# Mutations in an antibody Fv against a phage coil containing protein

Target, coil containing protein from unclassified Caudoviricetes: MEITTNYTKAQLKLLINNPVVAQVAQMILCKLVDEANKGSKKPCASFWRQGENWITEEKLMESLELLLNVELIDSFSAGTLTVIVNVNLGE

Starting design, VH then VL, each chain numbered sequentially from its first residue: VH: EVQLVESGGGLVQPGGSLRLSCAASGFTFSNYQIHWVRQSPGKGLEWVARISTYINSGRYADSVKGRFTISADTSKNTAYLQMNSLRAEDTAIYYCSRGGYGGSKPFDYWGQGTLVTVSS VL: DIQMTQSPILLSASVGDRVTITCRASQDIIDVLAWYQQRTNGSPRLLIYSADNLQSGVPSRFSGSRSGTDFTLTISSLQPEDEADYYCQQHWDGLLTFGAGTKVEIK

Predicted complex (target, then binder):
């Protein structure tokens, strides 16, 4: 599976000016690729709700909100233990 | 303090055009998506379109693709819905609503609605 | 496309009754589902988001739950002001789909 992303200038500006948000976006991509390589037809990226070793819960949630508003992700679910991020990969 | 005010509704003949406005206040406009949702007798609520105001990018329901265009003017904190090639089934109350920022909470604020009637 | 099947279409109940409204999603949407209330001549009002989170300012008699792709809105003790139309709505796919609605009447 090949994932192609075309950034608008606004999306690129967000990522360049916000390294933490850019790292979250990169982790989402890596997790989606891993799920797709396992044969998933509708891969999702999941994170621990309390955060990861490299990001607090607060920064993770803020980053997901910004990514959602610029349409780099389509939605996310914030469960008690995990956060599940949805990105509609191209047709 | 958050307010959304729709305007521009009215009576129009089939095949005609109409432009709706959604004037927003009380929040940072570029941080939120603006959606249009319509309500007709017998169909209930139907999502129509949304715009990401930060990137000025719109998405549309299949029922309106190619006929409706959503846009925003961030200097005026206003979103617009240009409706072309109107059909009788487009008759509805059109609401604008705020969504997106806050992730898990779509449509936390709604306007009062503006009536669009498509009739001969 | 994700479809939301809402039932019942019409519900008639007495003040004090427990009322349950159900939505079923045509595919997995995790918990990305909201419930709205619309009183006669009013705009929709958000009640529940993320399947079971109560919106600020909404009475605690309202609650939501999820079992797989089945979602439930419950009013634990119906009040006169709860007479309204109720809608579920998903946004997991970034496109938004509403259920057909449930009219709740006080008899």
């Amino acid at each position: 599976m090949e994932i192609t992303t075309n950034y608008t200038k606004a999306q690129l500006k967000l990522l360049i000016n916000n390294p933490v948000v850019a790292q979250v976006a990169q982790m989402i991509l890596c997790k989606l690729v891993d799920e797709a390589n396992k044969g998933s037809k509708k891969p999702c990226a999941s994170f621990w709700r309390q955060g990861e070793n490299w990001i607090t819960e607060e920064k993770l949630m803020e980053s997901l909100e910004l990514l959602l508003n610029v349409e780099l992700i389509d939605s996310f679910s914030a469960g008690t233990l995990t956060v599940i991020v949805n990105v509609n990969l191209g047709e | 303090e958050v307010q959304l005010v729709e305007s521009g509704g009215g009576l129009v003949q089939p095949g005609g055009s109409l432009r709706l406005s959604c004037a927003a206040s009380g929040f940072t406009f570029s941080n939120y998506q603006i959606h249009w949702v319509r309500q007709s007798p017998g169909k209930g609520l139907e999502w129509v379109a949304r715009i990401s105001t930060y990137i000025n990018s719109g998405r549309y329901a299949d029922s309106v693709k190619g006929r409706f265009t959503i846009s925003a003017d961030t200097s005026k904190n206003t979103a617009y819905l240009q409706m072309n090639s109107l059909r009788a089934e487009d008759t509805a109350i059109y609401y604008c609503s705020r969504g997106g920022y806050g992730g898990s909470k779509p449509f936390d604020y709604w306007g009062q609605g503006t009536l669009v009637t498509v009739s001969s | 496309d994700i479809q939301m099947t809402q039932s019942p279409i019409l519900l008639s109940a007495s003040v004090g009754d427990r009322v349950t409204i159900t939505c079923r999603a045509s595919q997995d949407i995790i918990d990305v589902l909201a419930w709205y209330q619309q009183r006669t001549n009013g705009s929709p009002r958000l009640l529940i988001y993320s399947a079971d989170n109560l919106q600020s300012g909404v009475p605690s008699r309202f609650s939501g739950s999820r079992s797989g792709t089945d979602f439930t809105l419950t009013i634990s003790s119906l009040q006169p002001e709860d007479e309204a139309d109720y809608y579920c709505q998903q946004h997991w796919d970034g496109l938004l789909t509403f259920g057909a609605g449930t009219k709740v009447e006080i008899k």

The structures and the binding outcomes below are all computed predictions; none has been measured.

## VH Tyr32Thr, Ile55Tyr and Arg59Tyr

In the starting design, VH Tyr32 in CDR-H1 makes only slight contact with target Asn69. In CDR-H2, VH Ile55 rests against target Ala10 and Val70, and VH Arg59 forms a salt bridge with target Glu71. What happens when they become Thr, Tyr and Tyr together?

The mutant comes out behind in the prediction. Its pose is too uncertain to read new contacts from. One likely factor is charge, since Tyr59 cannot form a salt bridge with Glu71, but the three mutations cannot be separated here.

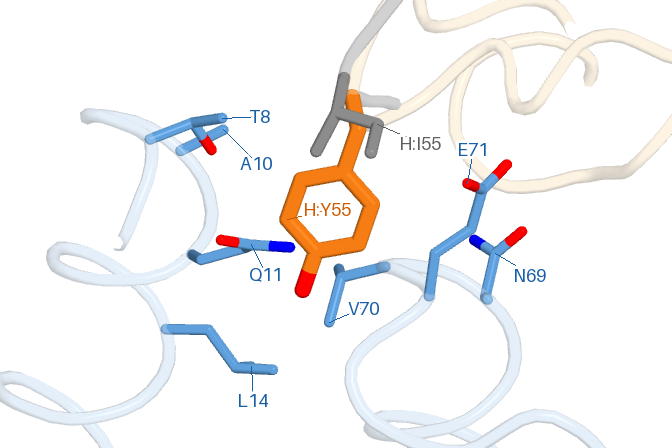
VH Ile55Tyr near target Thr8, Ala10, Gln11, Leu14, Asn69, Val70 and Glu71, with the old side chain in gray, the new one in orange and the target in blue. Each close-up shows one of several predicted models, with close polar atoms joined by dashes; a bond that most other predictions lack is treated as absent in the text.

## VH Tyr32Val, Arg50Tyr and Gly100Met

VH Tyr32 is again the lightly touching CDR-H1 residue. VH Arg50, in CDR-H2, forms a salt bridge with target Glu71. VH Gly100, in CDR-H3, has no steady contact with the target. Can Val, Tyr and Met replace them?

This mutant also ranks behind the starting design, and no reliable contacts can be assigned to it. Tyr50 has no positive charge to offer Glu71, which may contribute, though the other two mutations could matter as well.

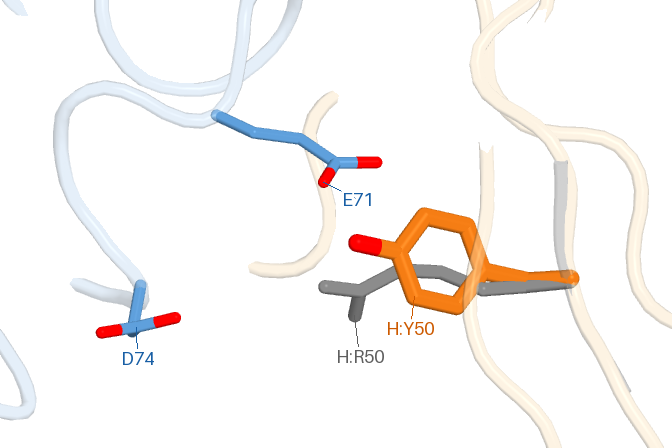
VH Arg50Tyr near target Glu71 and Asp74.

## VH Gly100Val

Now VH Gly100 changes alone, to Val. The glycine touches nothing on the target, so does a larger, hydrophobic side chain make any difference?

The mutation is predicted to be helpful, and Val100 is carried forward in the best design so far. Yet Val100 has no steady target contact either. Elsewhere, VH Gln33 gains a hydrogen bond to target Glu71, while VH Ser52 no longer rests against that residue. These contacts do not clearly explain the gain.

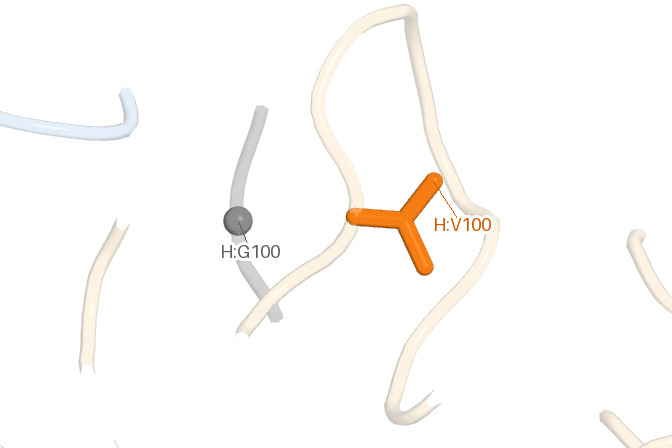
VH Gly100Val, with no target residue close enough to be drawn.

## VH Arg50Lys, VH Ile55Asn and VL Gly94Arg

VH Arg50 still pairs with target Glu71, and VH Ile55 still sits on target Ala10 and Val70. VL Gly94, in CDR-L3, only grazes target Asp74. How does the design fare with Lys, Asn and Arg at these positions?

It falls far behind the best design so far, without a dependable pose. Lys50 keeps the positive charge, so lost charge is not an obvious cause. Polar Asn55 suits the hydrophobic Ala10 and Val70 less well and may be part of the problem, but the group leaves this open.

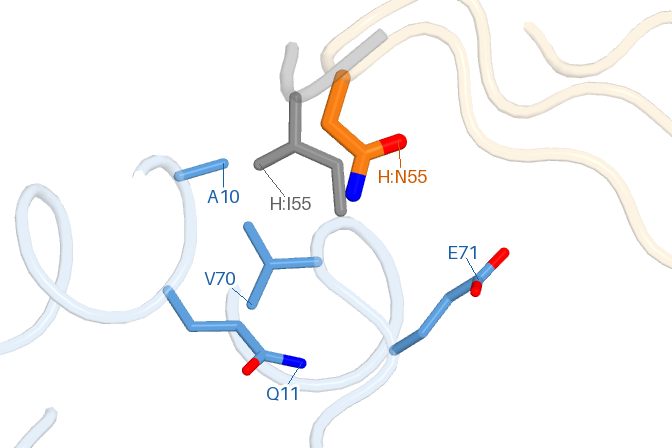
VH Ile55Asn near target Ala10, Gln11, Val70 and Glu71.

## VH Ile55Thr

Here VH Ile55 changes by itself. Thr is also branched, but smaller and more polar. Is that enough to hold the place against target Ala10 and Val70?

The prediction says no: this single mutation is strongly harmful. The mutant's contacts cannot be read with confidence, but a likely reason is that Thr offers less hydrophobic surface to Ala10 and Val70.

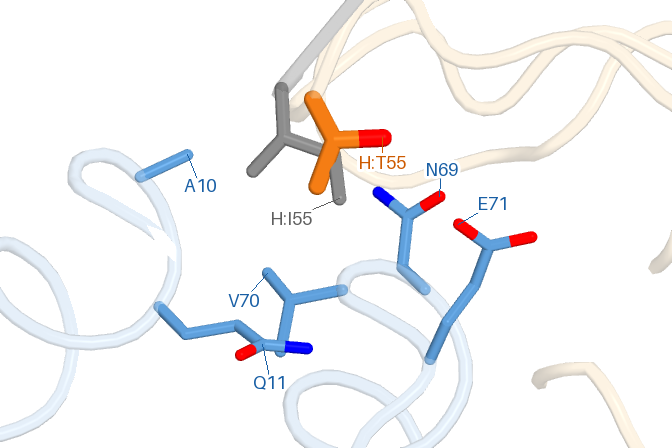
VH Ile55Thr near target Ala10, Gln11, Asn69, Val70 and Glu71.

## VH Arg59Leu

In the best design so far, VH Arg59 lies against target Glu71 and forms a salt bridge with target Asp74. Leu keeps some bulk but carries no charge. Which matters more here?

The mutant ranks far behind, and its interface is not confidently modelled. The result fits a need for positive charge beside the acidic Glu71 and Asp74, which Leu cannot supply.

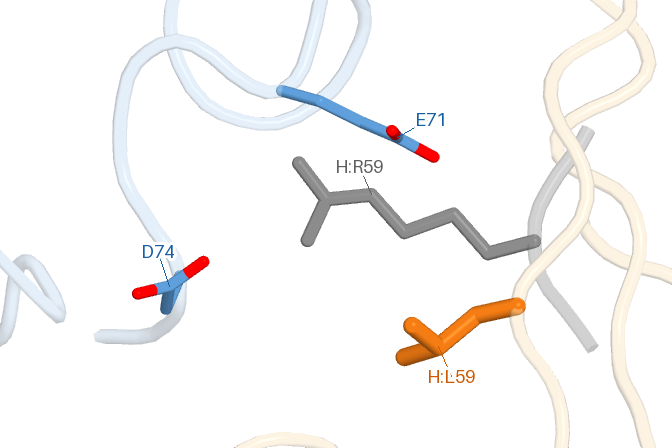
VH Arg59Leu near target Glu71 and Asp74.

## VH Tyr54Leu, VH Gly102Ser and VL Trp92Phe

VH Tyr54, in CDR-H2, packs against target Leu14 and Val70. VH Gly102, in CDR-H3, uses its backbone to hydrogen-bond target Glu65. VL Trp92, in CDR-L3, covers target Cys44, Ile84 and Asn86, while its backbone hydrogen-bonds Ser75 and Asn86. Do Leu, Ser and Phe preserve enough of this?

In the prediction they do not; the mutant is far worse, with no trustworthy pose. Phe is smaller than Trp and may cover less of the target, but any of the three mutations could be responsible.

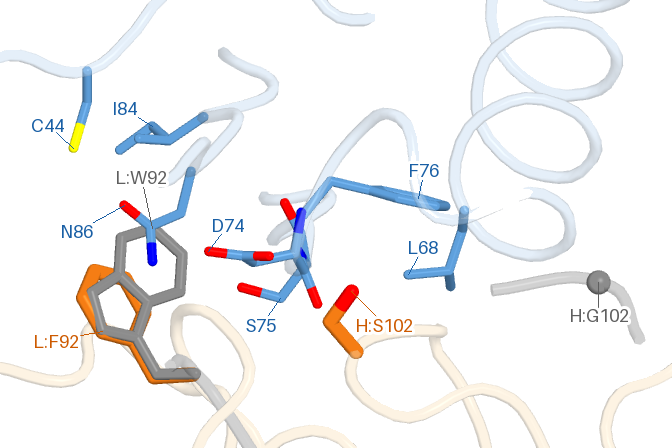
VL Trp92Phe and VH Gly102Ser near target Cys44, Leu68, Asp74, Ser75, Phe76, Ile84 and Asn86.

## VH Arg50Pro

VH Arg50 forms its salt bridge with target Glu71 from CDR-H2. What does the interface lose if this residue alone becomes Pro?

The mutant comes out behind in the prediction, clearly though not among the steepest falls. Its new contacts are unresolved. Pro has no charge with which to pair with Glu71, which is the simplest explanation.

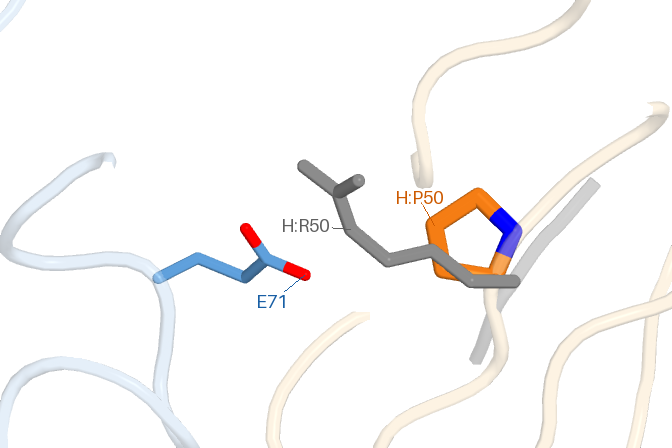
VH Arg50Pro near target Glu71.

## VL Trp92Ser

VL Trp92 packs on target Cys44, Ile84 and Asn86, with backbone hydrogen bonds to Ser75 and Asn86. Ser might in principle keep the backbone bonds, but it gives up the large aromatic ring. Can the design spare that ring?

Apparently not: the mutation is predicted to be severely harmful, and the pose is no longer confident. Because it stands alone, the fall belongs to this position, probably because little Ser cannot fill the space of Trp.

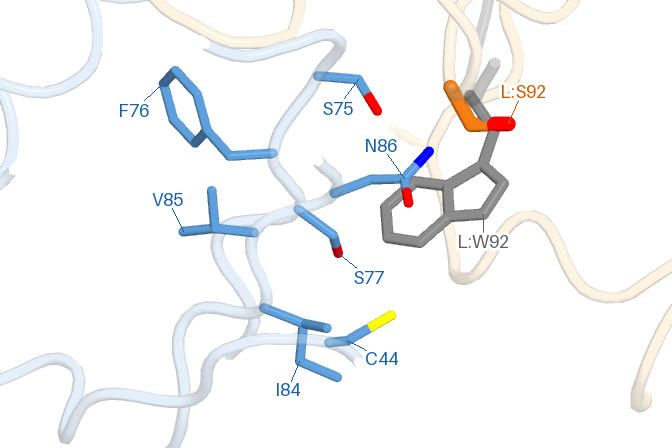
VL Trp92Ser near target Cys44, Ser75, Phe76, Ser77, Ile84, Val85 and Asn86.

## VH Ser30Gly, VH Arg50Thr and VL Gly94Thr

VH Ser30, in CDR-H1, hydrogen-bonds target Asn69 through its backbone. VH Arg50 pairs with target Glu71, and VL Gly94 makes slight contact with target Asp74. What follows when they become Gly, Thr and Thr?

The mutant drops far below the best design so far, and its contacts cannot be assigned. Uncharged Thr50 cannot pair with Glu71, a plausible part of the loss, but the shares of the other two mutations remain unknown.

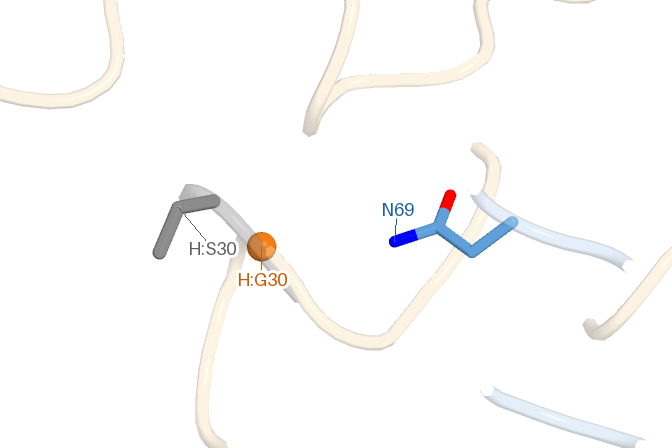
VH Ser30Gly near target Asn69.

## VL Asp93His

VL Asp93 sits in CDR-L3 next to Trp92 and only lightly meets target Asp74 and Asn86. Does replacing it with His, a larger side chain without the acid's negative charge, matter?

It does, according to the prediction: the mutant is far worse and lacks a confident pose. Such slight contacts do not explain so large a fall, so the cause stays open.

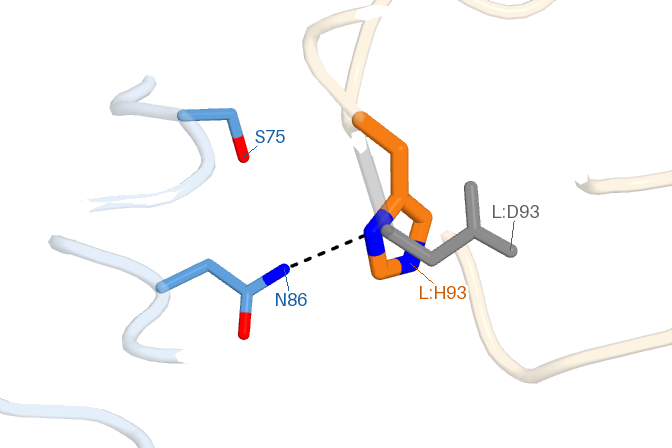
VL Asp93His near target Ser75 and Asn86.

## VL Val32Phe

VL Val32, in CDR-L1, packs on target Ser77. Phe is larger and aromatic. Does the site have room for it?

The mutant comes out ahead, and Phe32 joins Val100 in the best design so far. Phe32 packs on target Ser75, Phe76, Ser77, Ile84 and Asn86, so its greater size and aromatic surface are the likely benefit.

The pose also shifts. In VH, Asn31 now packs on Leu66, Tyr32 on Glu65 and Gln33 on Leu68. Lost are the hydrogen bonds from Gln33 to Glu71, from Ser52 to the backbone of Asn69, and from the backbone of Gly102 to Glu65.

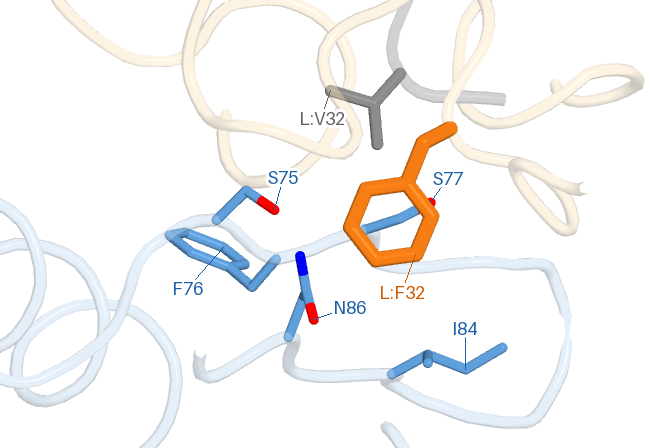
VL Val32Phe near target Ser75, Phe76, Ser77, Ile84 and Asn86.

## VH Pro106Glu, VH Phe107Tyr and VL Trp92Phe

VH Pro106 and Phe107, in CDR-H3, have no steady target contact. VL Trp92 now packs on target Cys44 and Asn86 and keeps its backbone hydrogen bonds to Ser75 and Asn86. Can all three change, to Glu, Tyr and Phe?

The mutant is predicted to be far worse, and it settles into a different pose. Glu106 just reaches target Arg49, Tyr107 finds no steady contact, and Phe92 packs only on Ile84. The smaller Phe ring may hold the site less well, though the mutations were not tested apart.

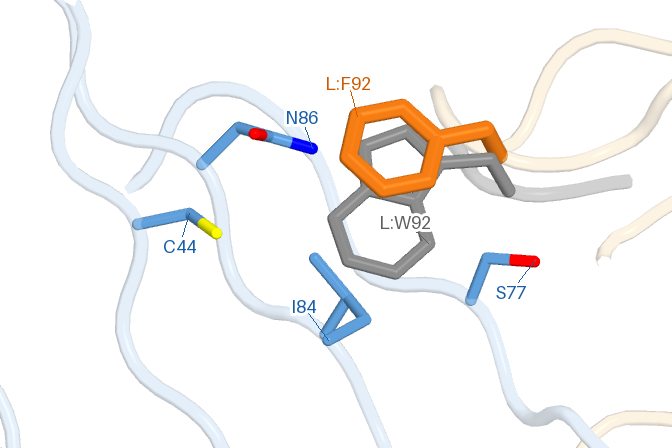
VL Trp92Phe near target Cys44, Ser77, Ile84 and Asn86.

## VH Ser30Asp, VH Thr53Ser and VL Asp93Asn

VH Ser30 bonds target Asn69 through its backbone; VH Thr53, in CDR-H2, does so through both backbone and side chain. VL Asp93 lightly touches target Asp74, Ser75 and Asn86. Are Asp, Ser and Asn close enough substitutes?

The prediction places this mutant far behind, with no clear pose. Ser53 retains a hydroxyl group and Asn93 is similar in size to Asp, so the contacts do not show which mutation does the damage.

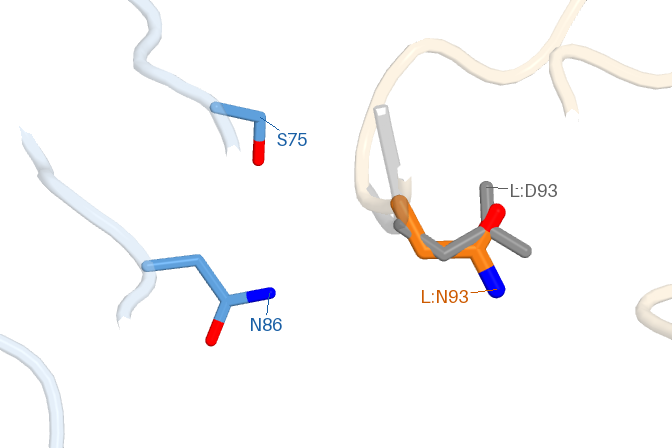
VL Asp93Asn near target Ser75 and Asn86.

## VH Tyr32Phe, VH Tyr54Leu and VL Trp92Phe

VH Tyr32 now packs on target Glu65, and VH Tyr54 on target Leu14, Asn69 and Val70. VL Trp92 still covers Cys44 and Asn86. How well do Phe, Leu and Phe stand in for them?

Poorly, in the prediction: the mutant ranks far below the best design so far, and its contacts are unclear. All three side chains become smaller, and two lose a hydroxyl group, so reduced contact is plausible without being traceable to one position.

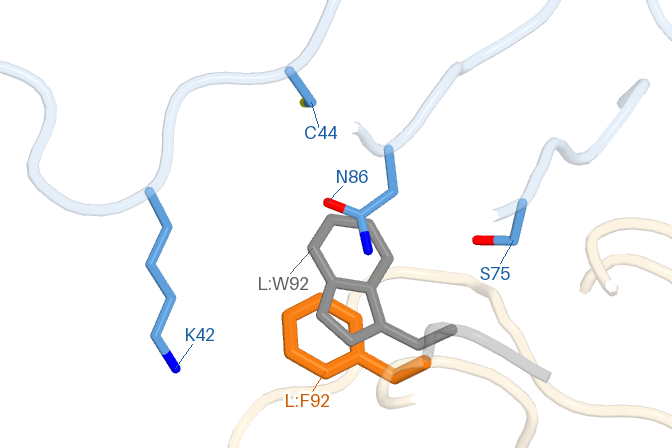
VL Trp92Phe near target Lys42, Cys44, Ser75 and Asn86.

## VH Tyr54Met, VH Tyr101His and VL Asn53Ser

VH Tyr54 packs on target Leu14, Asn69 and Val70. VH Tyr101, in CDR-H3, has no steady contact in the present pose, and VL Asn53, in CDR-L2, packs on target Gly79. What do Met, His and Ser do instead?

Together they come out ahead, and all three are carried forward. Met54 packs on Val70 alone. His101 hydrogen-bonds Glu65, packs on Leu68 and Phe76, and shares a backbone-to-backbone hydrogen bond with Ala78. Ser53 hydrogen-bonds the backbone of Thr80. The new contacts of His101, which can be both polar and aromatic, are a likely source of the gain, but the mutations were not separated.

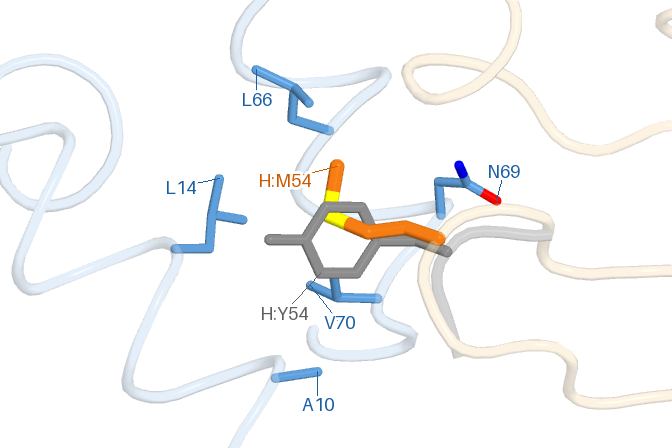
VH Tyr54Met near target Ala10, Leu14, Leu66, Asn69 and Val70.

## The final design

This last mutant is the overall best, predicted to be far better than the starting design. It carries VH Tyr54Met, Gly100Val and Tyr101His, and VL Val32Phe and Asn53Ser.

Final design, VH then VL: VH: EVQLVESGGGLVQPGGSLRLSCAASGFTFSNYQIHWVRQSPGKGLEWVARISTMINSGRYADSVKGRFTISADTSKNTAYLQMNSLRAEDTAIYYCSRGVHGGSKPFDYWGQGTLVTVSS VL: DIQMTQSPILLSASVGDRVTITCRASQDIIDFLAWYQQRTNGSPRLLIYSADSLQSGVPSRFSGSRSGTDFTLTISSLQPEDEADYYCQQHWDGLLTFGAGTKVEIK

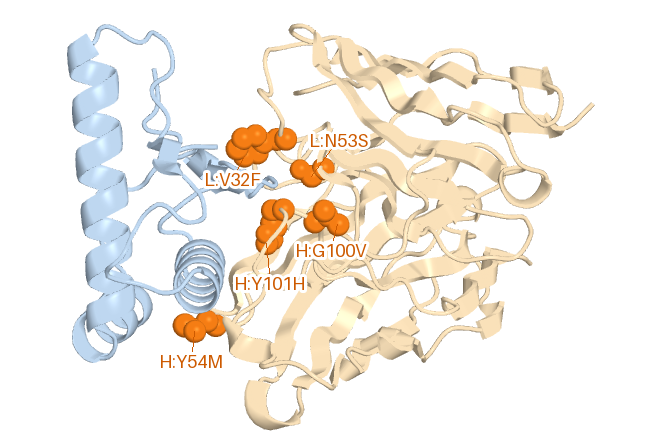
The whole final complex, with the target pale blue, the binder pale orange and the side chains that differ from the start as orange spheres.

## What this target wants from a binder

The predictions favor a large aromatic pair in VL. Trp92 covers target Cys44 and Asn86, and Ser there is strongly harmful on its own; Phe appears only in losing groups, so its own effect is unproven. At position 32, Phe outdoes Val by itself, reaching the strand residues around Phe76 and Ile84.

In VH CDR-H2, they favor a hydrophobic residue at 55, beside Val70, where Thr alone is strongly harmful. They also favor positive charge facing the acidic patch. Arg50 pairs with Glu71, and Pro alone is harmful there; Lys is unresolved because it was tested only in a group. Arg59Leu is strongly harmful too, although Arg59 has no listed contact in the final pose and was not retested there.

Other lessons are less certain. Val100 helps without touching the target, and Asp93 in VL tolerates His badly for no visible reason. Met54, His101 and Ser53 are favored only as a set. Changes at VH Ser30, Tyr32, Thr53 and Gly102, and at VL Gly94, occur only in losing groups, so caution is wiser than blame. Above all, avoid shrinking VL Trp92, making VH Ile55 more polar, or removing the charge of VH Arg50.